A histidine sat near one end of an accessible β-strand in the target, a MaoC family dehydratase from Streptomyces. That strand, with its glutamates and neighbouring hydrophobic surfaces, formed the site for a 72-residue minibinder. All structures and binding outcomes described here were computed predictions, and none was measured.

Target sequence: MIAERLAGTLPPYRVRLDRDDISRFADAIGAPEAVHRNAGTARGAGFRDVVAPPTYLFGLDLDHGAVFGFLARAGADPAACLHVEQEFSYLSPACAGDTLVFSPRFEVAPLPDRGTTRFIARHTAVAQTDGTPVAVLRQLVAVRTGSESGRVA

Starting binder sequence: MTRYRILIDPADGDPSDDPAERALATDPDAFDAWFNAKDDVKLAVSREMEKVGPNPRVVEVGGYTYTLTRED

Modelled complex:
């Protein structure tokens, strides 16, 4: 079973948030708030430093989380995997200078199989080093495990 | 707690709340949905995410339709 092969855990990993990287990302996505770019403004608003926009942490998880490694360990071909849904739950701010702990795990999606298509989810808990919860990231992946007769004509 | 959700559908199909329908509608040779997508697609989705409020937003880019929702 794919879920049983994914029951092994990925080790937690750490990422220190860089102020300039956050600001460049905020510019690229058009986030208008100065709290994403200026440490003085962010501190005046009560934050420790420049605040990461919501999708920033997901990008970090893609870079460090070995997403394709876990699919291969379960016997899935990464080229046969489809990202069909993403969820982000945010609990507290993430700021430049923070070190965040990403703790990925696998779960069986609460969906029945459809033919040769299976569903798995990757759930990543993100927290400060003191355990303060920051975010939960969840990816829903459809895995095709065989040849689909997809000829249209 | 703020929760964001992104549903990913092929652009030439009807959007669906059922991920099985989304997977079946997707071309098996096209694997460029958001987490494997080119940077310009990722940026377009992230830009729309910045605008999402109580009402869903929809963006079509890179052959896919992204339905974005926010719950506080």
């Amino acid at each position: 079973m794919i879920a049983e092969r994914l029951a092994g855990t990925l080790p937690p990993y750490r990422v220190r948030l860089d102020r300039d990287d956050i600001s460049r990302f905020a510019d690229a996505i058009g986030a208008p708030e100065a709290v994403h770019r200026n440490a003085g403004t962010a501190r005046g608003a009560g934050f420790r430093d420049v605040v990461a926009p919501p999708t920033y942490l997901f990008g970090l998880d893609l870079d460090h989380g070995a997403v394709f490694g876990f699919l291969a360990r379960a016997g899935a071909d990464p080229a046969a995997c489809l990202h069909v849904e993403q969820e982000f739950s945010y609990l507290s701010p993430a700021c430049a200078g923070d070190t965040l702990v990403f703790s990925p795990r696998f779960e069986v999606a609460p969906l029945p199989d459809r033919g040769t298509t299976r569903f798995i989810a990757r759930h990543t808990a993100v927290a400060q080093t003191d355990g303060t919860p920051v975010a939960v990231l969840r990816q829903l992946v459809a895995v095709r495990t065989g040849s689909e007769s997809g000829r249209v004509a | 707690m703020t929760r964001y959700r992104i549903l990913i559908d092929p652009a030439d199909g009807d959007p669906s709340d059922d991920p099985a329908e989304r997977a079946l509608a997707t071309d098996p040779d096209a694997f460029d949905a958001w987490f494997n997508a080119k940077d310009d697609v990722k940026l377009a989705v992230s830009r729309e995410m910045e605008k999402v409020g109580p009402n869903p937003r929809v963006v079509e880019v890179g052959g896919y339709t992204y339905t974005l929702t926010r719950e506080d």

At the start, the binder's first strand paired with the target strand from Val84 to Tyr90. Its first helix lay against target Arg114 and Phe119, an aromatic loop covered target Leu82 and His83, and its second helix rested on target Ile29 and Thr55. In each round, a script applied changes to the template, meaning the best design so far.

In round 1, a pass with Arg22Leu, Asp27Met and Phe31Asp seemed to hurt predicted binding. Leu22 lost the arginine's salt bridge to target Glu85 and its hydrogen bond to the Val84 backbone. Asp31 gave up the phenylalanine's packing on target Cys81 and Leu82. Met27 reached those same residues, but apparently did not compensate, and the template was retained.

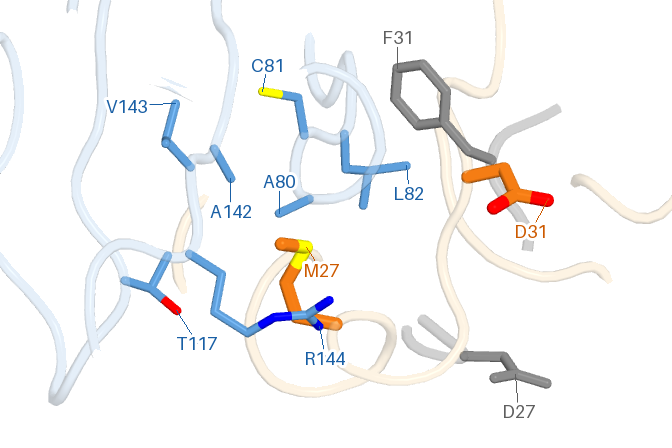
Phe31Asp and Asp27Met near target Cys81, Leu82 and Arg144, with old side chains gray, new ones orange and target residues blue. Dashes in these pictures mark polar contacts in a single prediction; the description keeps to bonds found in a majority of the models.

In round 2, Leu24Glu, Phe31Trp and Lys42Arg were expected to improve binding. The larger ring of Trp31 still covered target Cys81 and Leu82 and extended to Ala80, Ala142, Val143 and Arg144. Glu24 and Arg42, at positions that had made little contact, formed salt bridges with target Arg114 and Asp63, respectively. Both broader packing and charge pairing may have contributed, and all three changes entered the template.

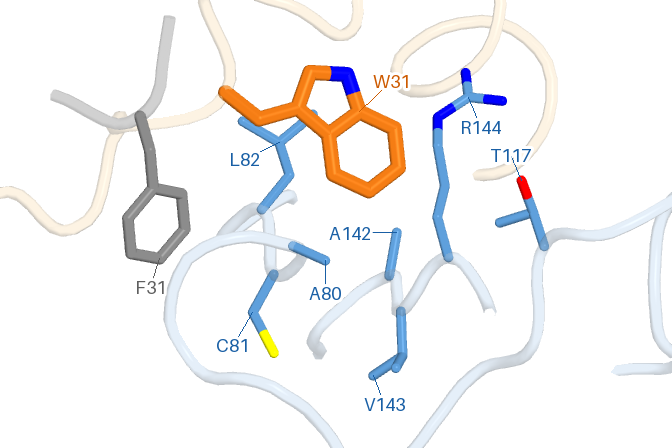
Phe31Trp beside target Ala80, Cys81, Leu82 and Ala142 to Arg144.

Had the binder taken on Ile6Glu, Leu7Tyr and Glu50Ala from round 3, the predicted result would have been a large loss of binding. Glu6 kept its backbone bond to target Gln86 but lost the isoleucine's packing on Gln86 and Phe88, and binder Ile8 came away from target His83 and Val84. Tyr7 still lay on target Glu85, while Ala50 left Pro54. A carboxylate in a hydrophobic position may have loosened the strand pairing. The set was discarded.

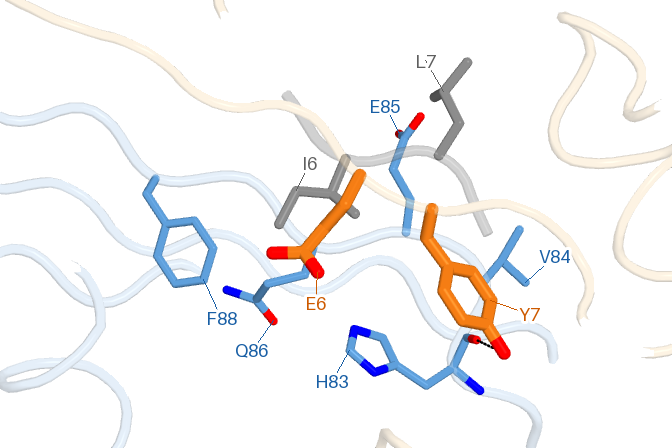
Ile6Glu and Leu7Tyr against target Val84, Glu85, Gln86 and Phe88.

Taken on its own in round 4, Glu50Ala appeared to favor predicted binding. The glutamate had rested on target Pro54, whereas alanine only grazed Ile29. Elsewhere, binder Trp34 shifted onto target Phe58, and binder Phe35 reached target Val141. These contacts did not clearly explain the gain, but the result pointed to the strand changes as the likely liability in round 3. Ala50 was carried forward.

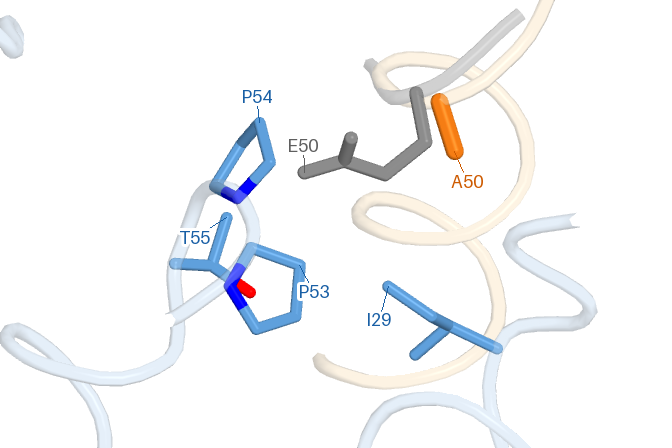
Glu50Ala near target Ile29, Pro54 and Thr55.

In round 5, Met1Tyr, Tyr4Phe, Arg22Trp and Arg42Val seemed to hurt modelled binding severely. Phe4, lacking the hydroxyl, held on to target Phe88 but lost Tyr90, and Trp22 made neither of the arginine's polar contacts with target Val84 and Glu85. Tyr1 stayed on target Leu91, and Val42 added packing on Phe25 and Phe58. The losses at positions 4 and 22 plausibly outweighed that addition, and nothing was kept.

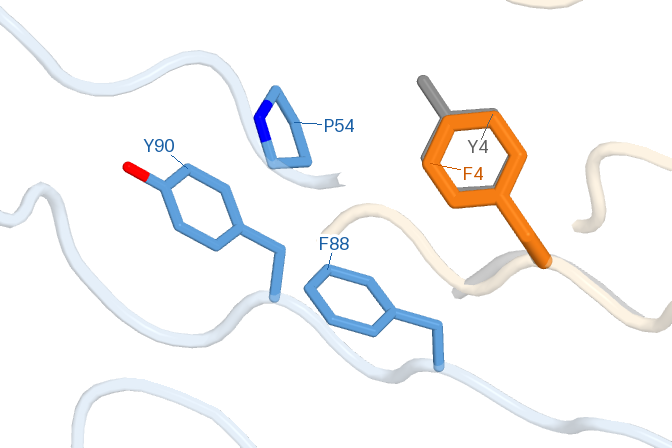
Tyr4Phe beside target Pro54, Phe88 and Tyr90.

In round 6, Arg3Tyr was expected to leave binding about as it was. The salt bridge to target Glu87 gave way to a hydrogen bond and packing with the same residue, suggesting that a positive charge was dispensable here. The template kept Arg3.

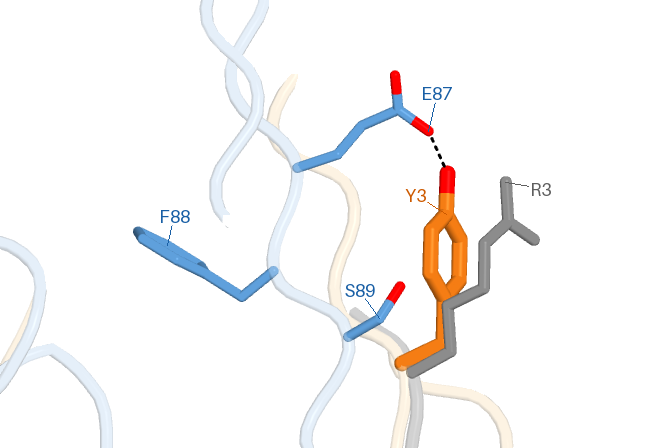
Arg3Tyr alongside target Glu87, Phe88 and Ser89.

Adopting Arg3Asn, Leu7Gln, Pro19Ile and Arg47Gln in round 7 would have brought a large loss of predicted binding. Asn3 moved from target Glu87 to Ser89, Gln7 lost the leucine's packing on Glu85, and Ile19 touched Val84 in place of Leu111 and Leu140. Gln47 preserved the arginine's contacts. Binder Arg22 also lost its bond to the target Val84 backbone, so the first helix may have been seated less well. The template stood.

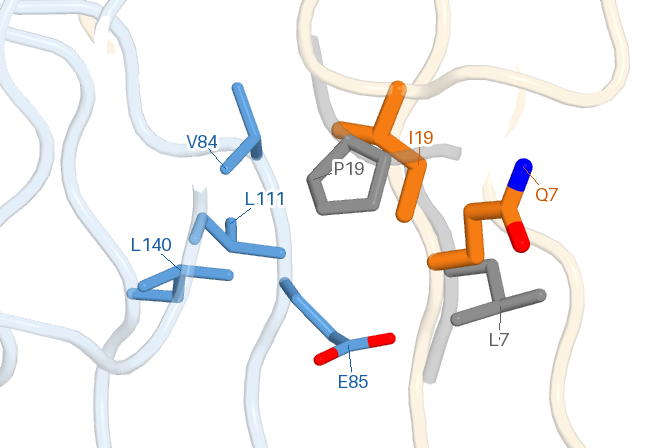
Pro19Ile and Leu7Gln with target Val84, Glu85, Leu111 and Leu140.

Taken together in round 8, Arg3Val, Arg22Met, Phe35Tyr and Arg42Tyr appeared to disfavor computed binding. Val3 and Met22 replaced salt bridges to target Glu87 and Glu85 with nonpolar contacts. Tyr35 kept target Phe68 and gained Leu71 but left Leu62, His83, Gln139 and Val141, perhaps because its hydroxyl was hard to accommodate. Tyr42 packed broadly and hydrogen bonded to the backbone of target Thr55 and Gly59, yet this did not rescue the set, which was dropped.

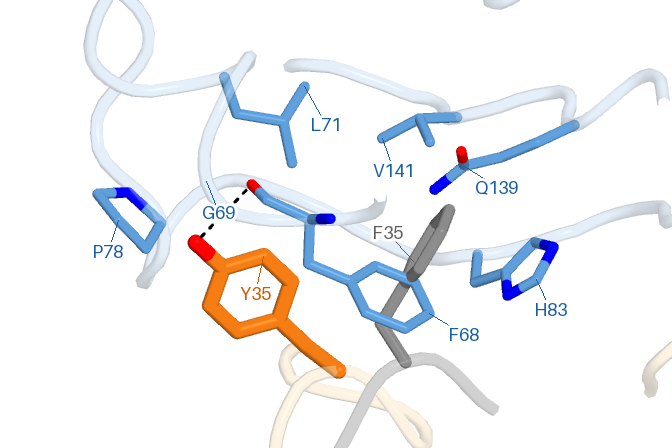
Phe35Tyr among target Phe68, Leu71, His83 and Val141.

In round 9, a pass with Met1Arg, Thr2Tyr and Thr26Leu seemed to hurt predicted binding. Arg1 remained on target Leu91, and Tyr2 added packing to its backbone bond with target Tyr90, while binder Tyr4 lost contact with that ring. Leu26 exchanged packing on target Leu82 for a backbone hydrogen bond to Arg144. The two binder tyrosines may have competed for one surface, although the cause was not isolated. None of the changes was retained.

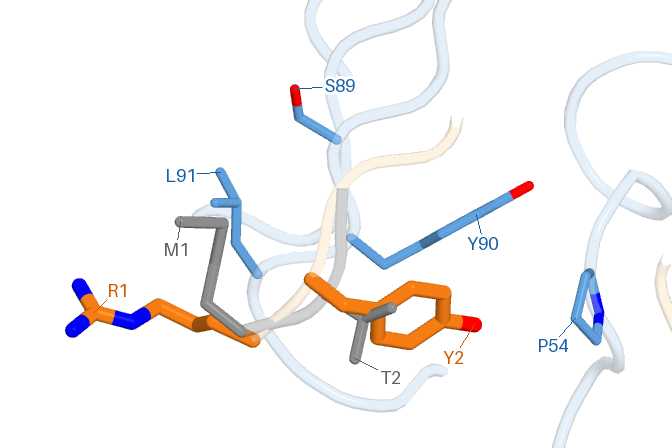
Thr2Tyr and Met1Arg near target Ser89, Tyr90 and Leu91.

In round 10, Leu7Lys, Ala23Ser, Trp31Met and Trp34Glu were expected to weaken binding. Met31 did not reach target Ala142 and Val143 as the indole had. Glu34 touched target Phe68 in place of Phe58, His83 and Gln86, and binder Phe35 also left the histidine. Lys7 slipped off target Glu85, while Ser23 gained a backbone bond to Arg144. Reduced aromatic packing in the loop was a likely cost, and the template was unchanged.

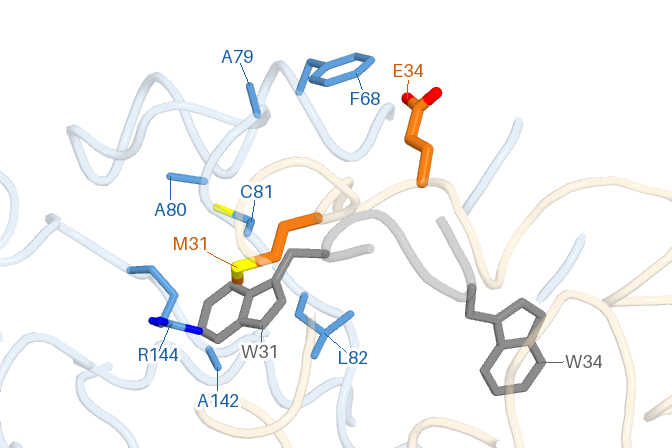
Trp31Met and Trp34Glu with target Phe68, Cys81, Leu82 and Arg144.

Had the binder taken on Met1Glu, Tyr4Arg and Phe35Tyr from round 11, modelled binding would have fallen sharply. Glu1 still touched target Leu91. Arg4 kept the backbone pairing but lost all packing on target Phe88 and Tyr90, and Tyr35 moved from His83 and its neighbours toward Pro78 and Ala79, retaining Phe68. Disturbing two separate aromatic patches probably accounted for the decline, and the set was rejected.

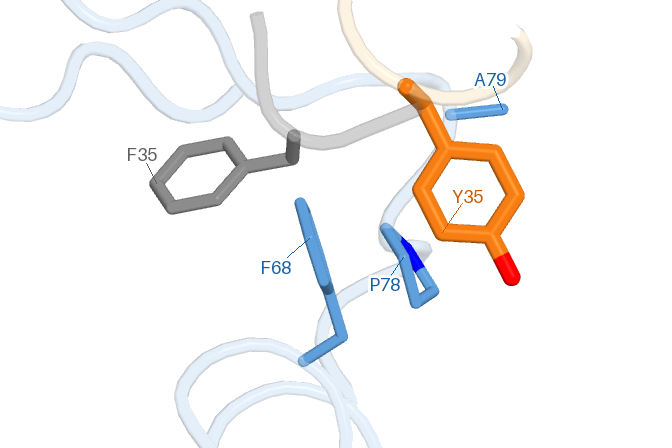
Phe35Tyr near target Phe68, Pro78 and Ala79, with the old binder laid onto the new pose.

Taken as a group in round 12, Asp32His, Asn36Gly, Lys51Arg and Tyr64Phe appeared to favor predicted binding. Arg51 hydrogen bonded to the backbone of target Ile29 and Gly30, a role suited to a guanidinium group, where lysine had made no lasting contact. His32 and Gly36 only brushed the target, and Phe64 lay on Leu82 as the tyrosine had. Binder Trp34 left target Phe58 and gained Val67, possibly because glycine let the loop resettle. All four changes joined the template, with their individual contributions unresolved.

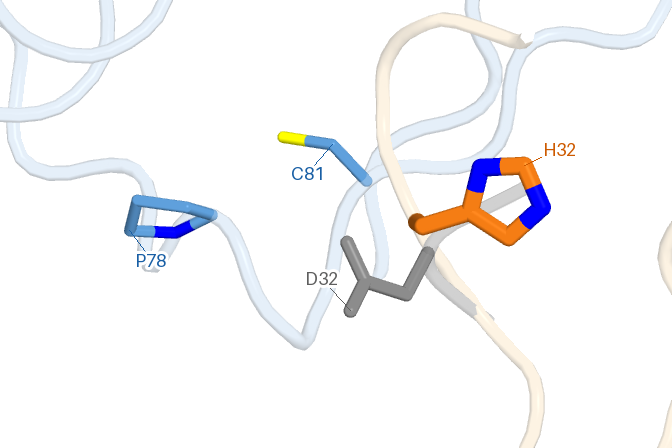
Asp32His beside target Pro78 and Cys81.

In round 13, Gly13Ala seemed neutral for predicted binding. Neither residue engaged the target from this loop position, so the added methyl presumably had nothing to pack against. Gly13 was retained.

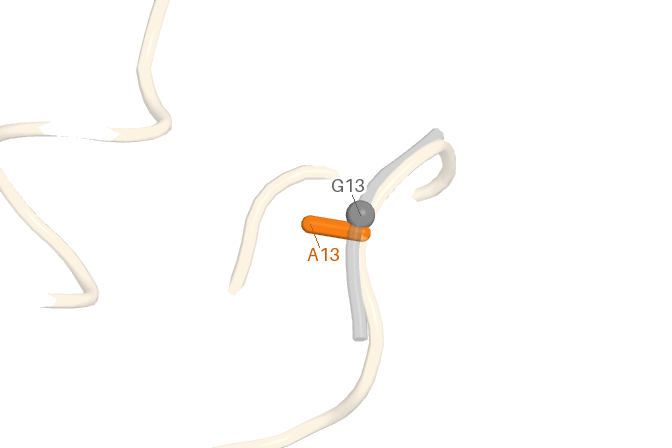
Gly13Ala, with no target residue close enough to be drawn.

In round 14, Asp14Glu was expected to leave binding essentially unaltered. The longer side chain carried the same charge and, like aspartate, found no stable partner on the target. The change was not adopted.

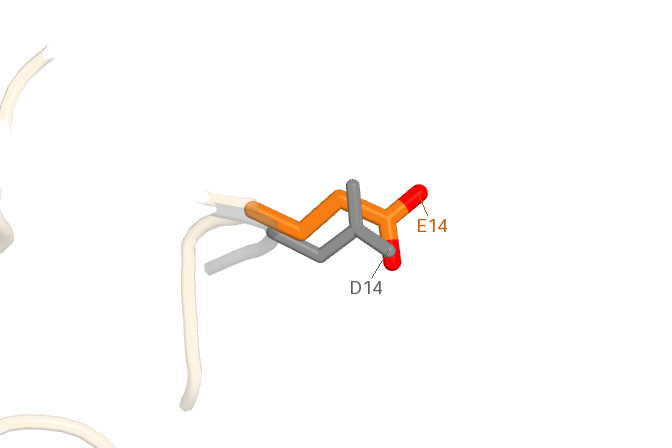
Asp14Glu, with no target residue within drawing range.

Accepting Asp27Ser in round 15 would have made no appreciable difference to computed binding. It removed a negative charge, but neither side chain was in sustained contact with the target, and Asp27 stayed.

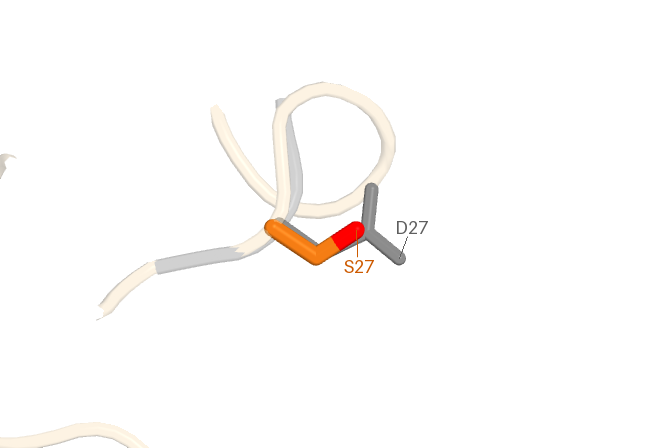
Asp27Ser, shown without target residues because none lay close enough.

Taken together in round 16, Thr2Val, Pro19Phe, Pro28Met and Ala33Val appeared to disfavor predicted binding. Val2 preserved the strand pairing, Phe19 added target Glu85 and Phe119 to the proline's contacts, and Met28 reached Arg144. However, Val33 lost the backbone bond to target His83, and binder Asp18 and Arg22 lost their salt bridges to target Arg114 and Glu85. The extra bulk may have displaced these polar contacts, and the template was kept.

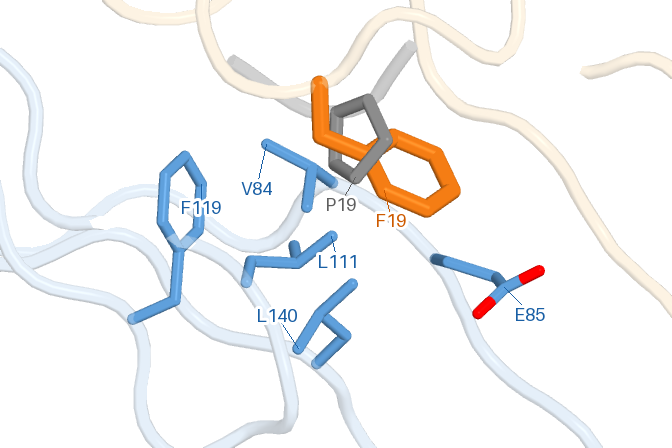
Pro19Phe among target Val84, Glu85, Leu111, Phe119 and Leu140.

In round 17, Arg5Tyr, Ile6His and Ala20Tyr seemed to hurt modelled binding greatly. Tyr5 hydrogen bonded to target Glu87 but could not reproduce the arginine's salt bridges to Glu85 and Glu87. His6 lost target Phe88, as Glu6 had, consistent with a preference for a nonpolar side chain there. Tyr20 added contact with target Thr117, apparently too little to compensate. The set was discarded.

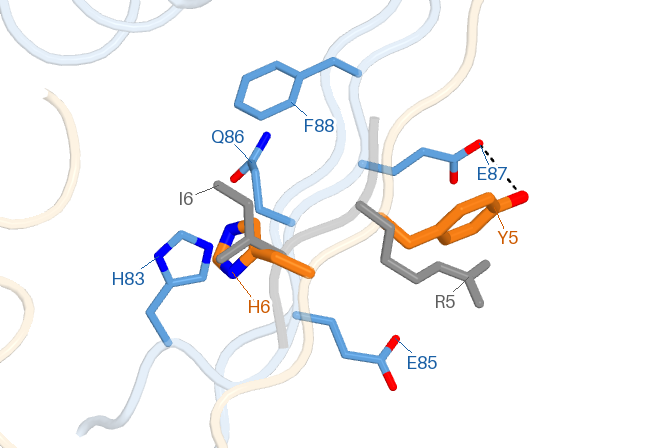
Ile6His and Arg5Tyr along target Glu85, Gln86, Glu87 and Phe88.

In round 18, Leu7Lys was expected to leave binding much as it was. Lysine gave up the leucine's packing on target Glu85 and formed no salt bridge in return, merely skimming Val84. That packing therefore seemed to matter little, which suggested that the decline in round 10 arose from the other changes. Leu7 remained.

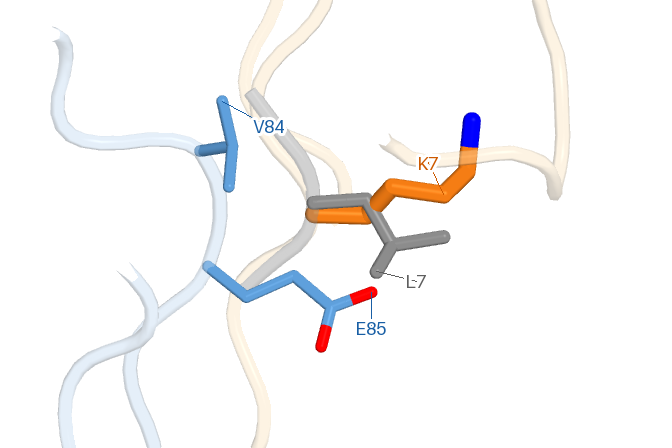
Leu7Lys next to target Val84 and Glu85.

Had the binder taken on Met1Lys, Arg3Ala, Tyr4Leu and Phe35Tyr from round 19, the predicted result would have been a large loss of binding. Lys1 left target Leu91, Ala3 lost the salt bridge to Glu87, and Leu4 kept Phe88 but not Pro54 or Tyr90. Tyr35 gained target Phe68 and a hydrogen bond to Gln139, but lost Phe58, Gln86 and its backbone bond to His83. Binder Trp34 also came off target Val67, Phe68 and Val141. Both strand and loop probably suffered, and the changes were dropped.

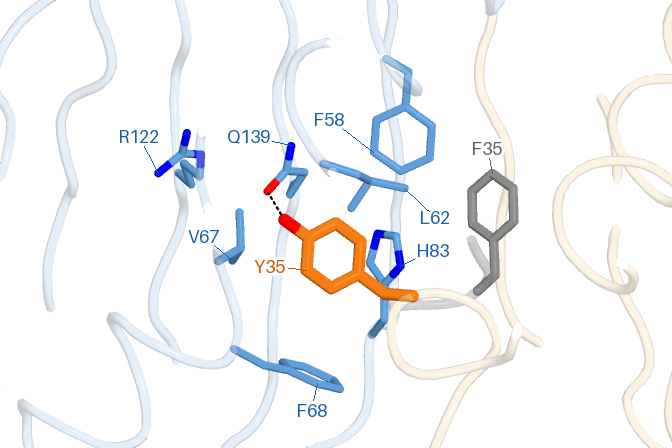
Phe35Tyr among target Phe58, Phe68, His83 and Gln139.

The best design overall was the template from round 12, carrying Leu24Glu, Phe31Trp, Asp32His, Asn36Gly, Lys42Arg, Glu50Ala, Lys51Arg and Tyr64Phe. It was predicted to bind far better than the starting binder, and its interface was modelled with confidence.

Final binder sequence: MTRYRILIDPADGDPSDDPAERAEATDPDAWHAWFGAKDDVRLAVSREMARVGPNPRVVEVGGFTYTLTRED

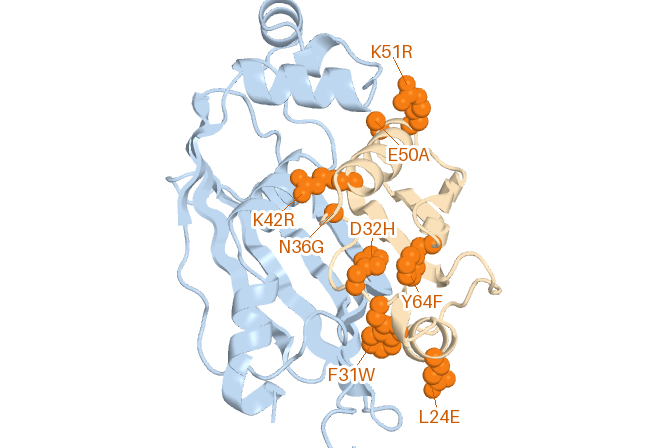
The final complex, with the target pale blue, the binder pale orange and side chains that differ from the start as orange spheres.

Overall, the predictions favored a binder strand paired through positions 2, 4, 6 and 8 with target Tyr90, Phe88, Gln86 and Val84. On that strand they favored tyrosine at 4 and a nonpolar residue such as isoleucine at 6 over target Phe88, with arginine at 5 facing the glutamates. In the binder loop they favored large aromatics, with Trp31 spanning target Ala80 to Leu82 and Ala142 to Arg144, and Trp34 and Phe35 against His83. Around these patches, the preferred design had compact residues at 19 and 50 and complementary polar groups: binder Arg22 for target Glu85, Asp18 and Glu24 for target Arg114, Arg42 for target Asp63, and Arg51 for the target backbone at Ile29 and Gly30.

The predictions disfavored every set that replaced binder Tyr4, Ile6, Pro19 or Arg22, put an acid at 31 or 34, or added a hydroxyl to Phe35, although none of these changes was tested alone. Single changes at binder positions 3, 7, 13, 14 and 27 made little difference. Added packing was generally not favored when it came at the expense of the existing aromatic contacts, backbone bonds or salt bridges to target Glu85.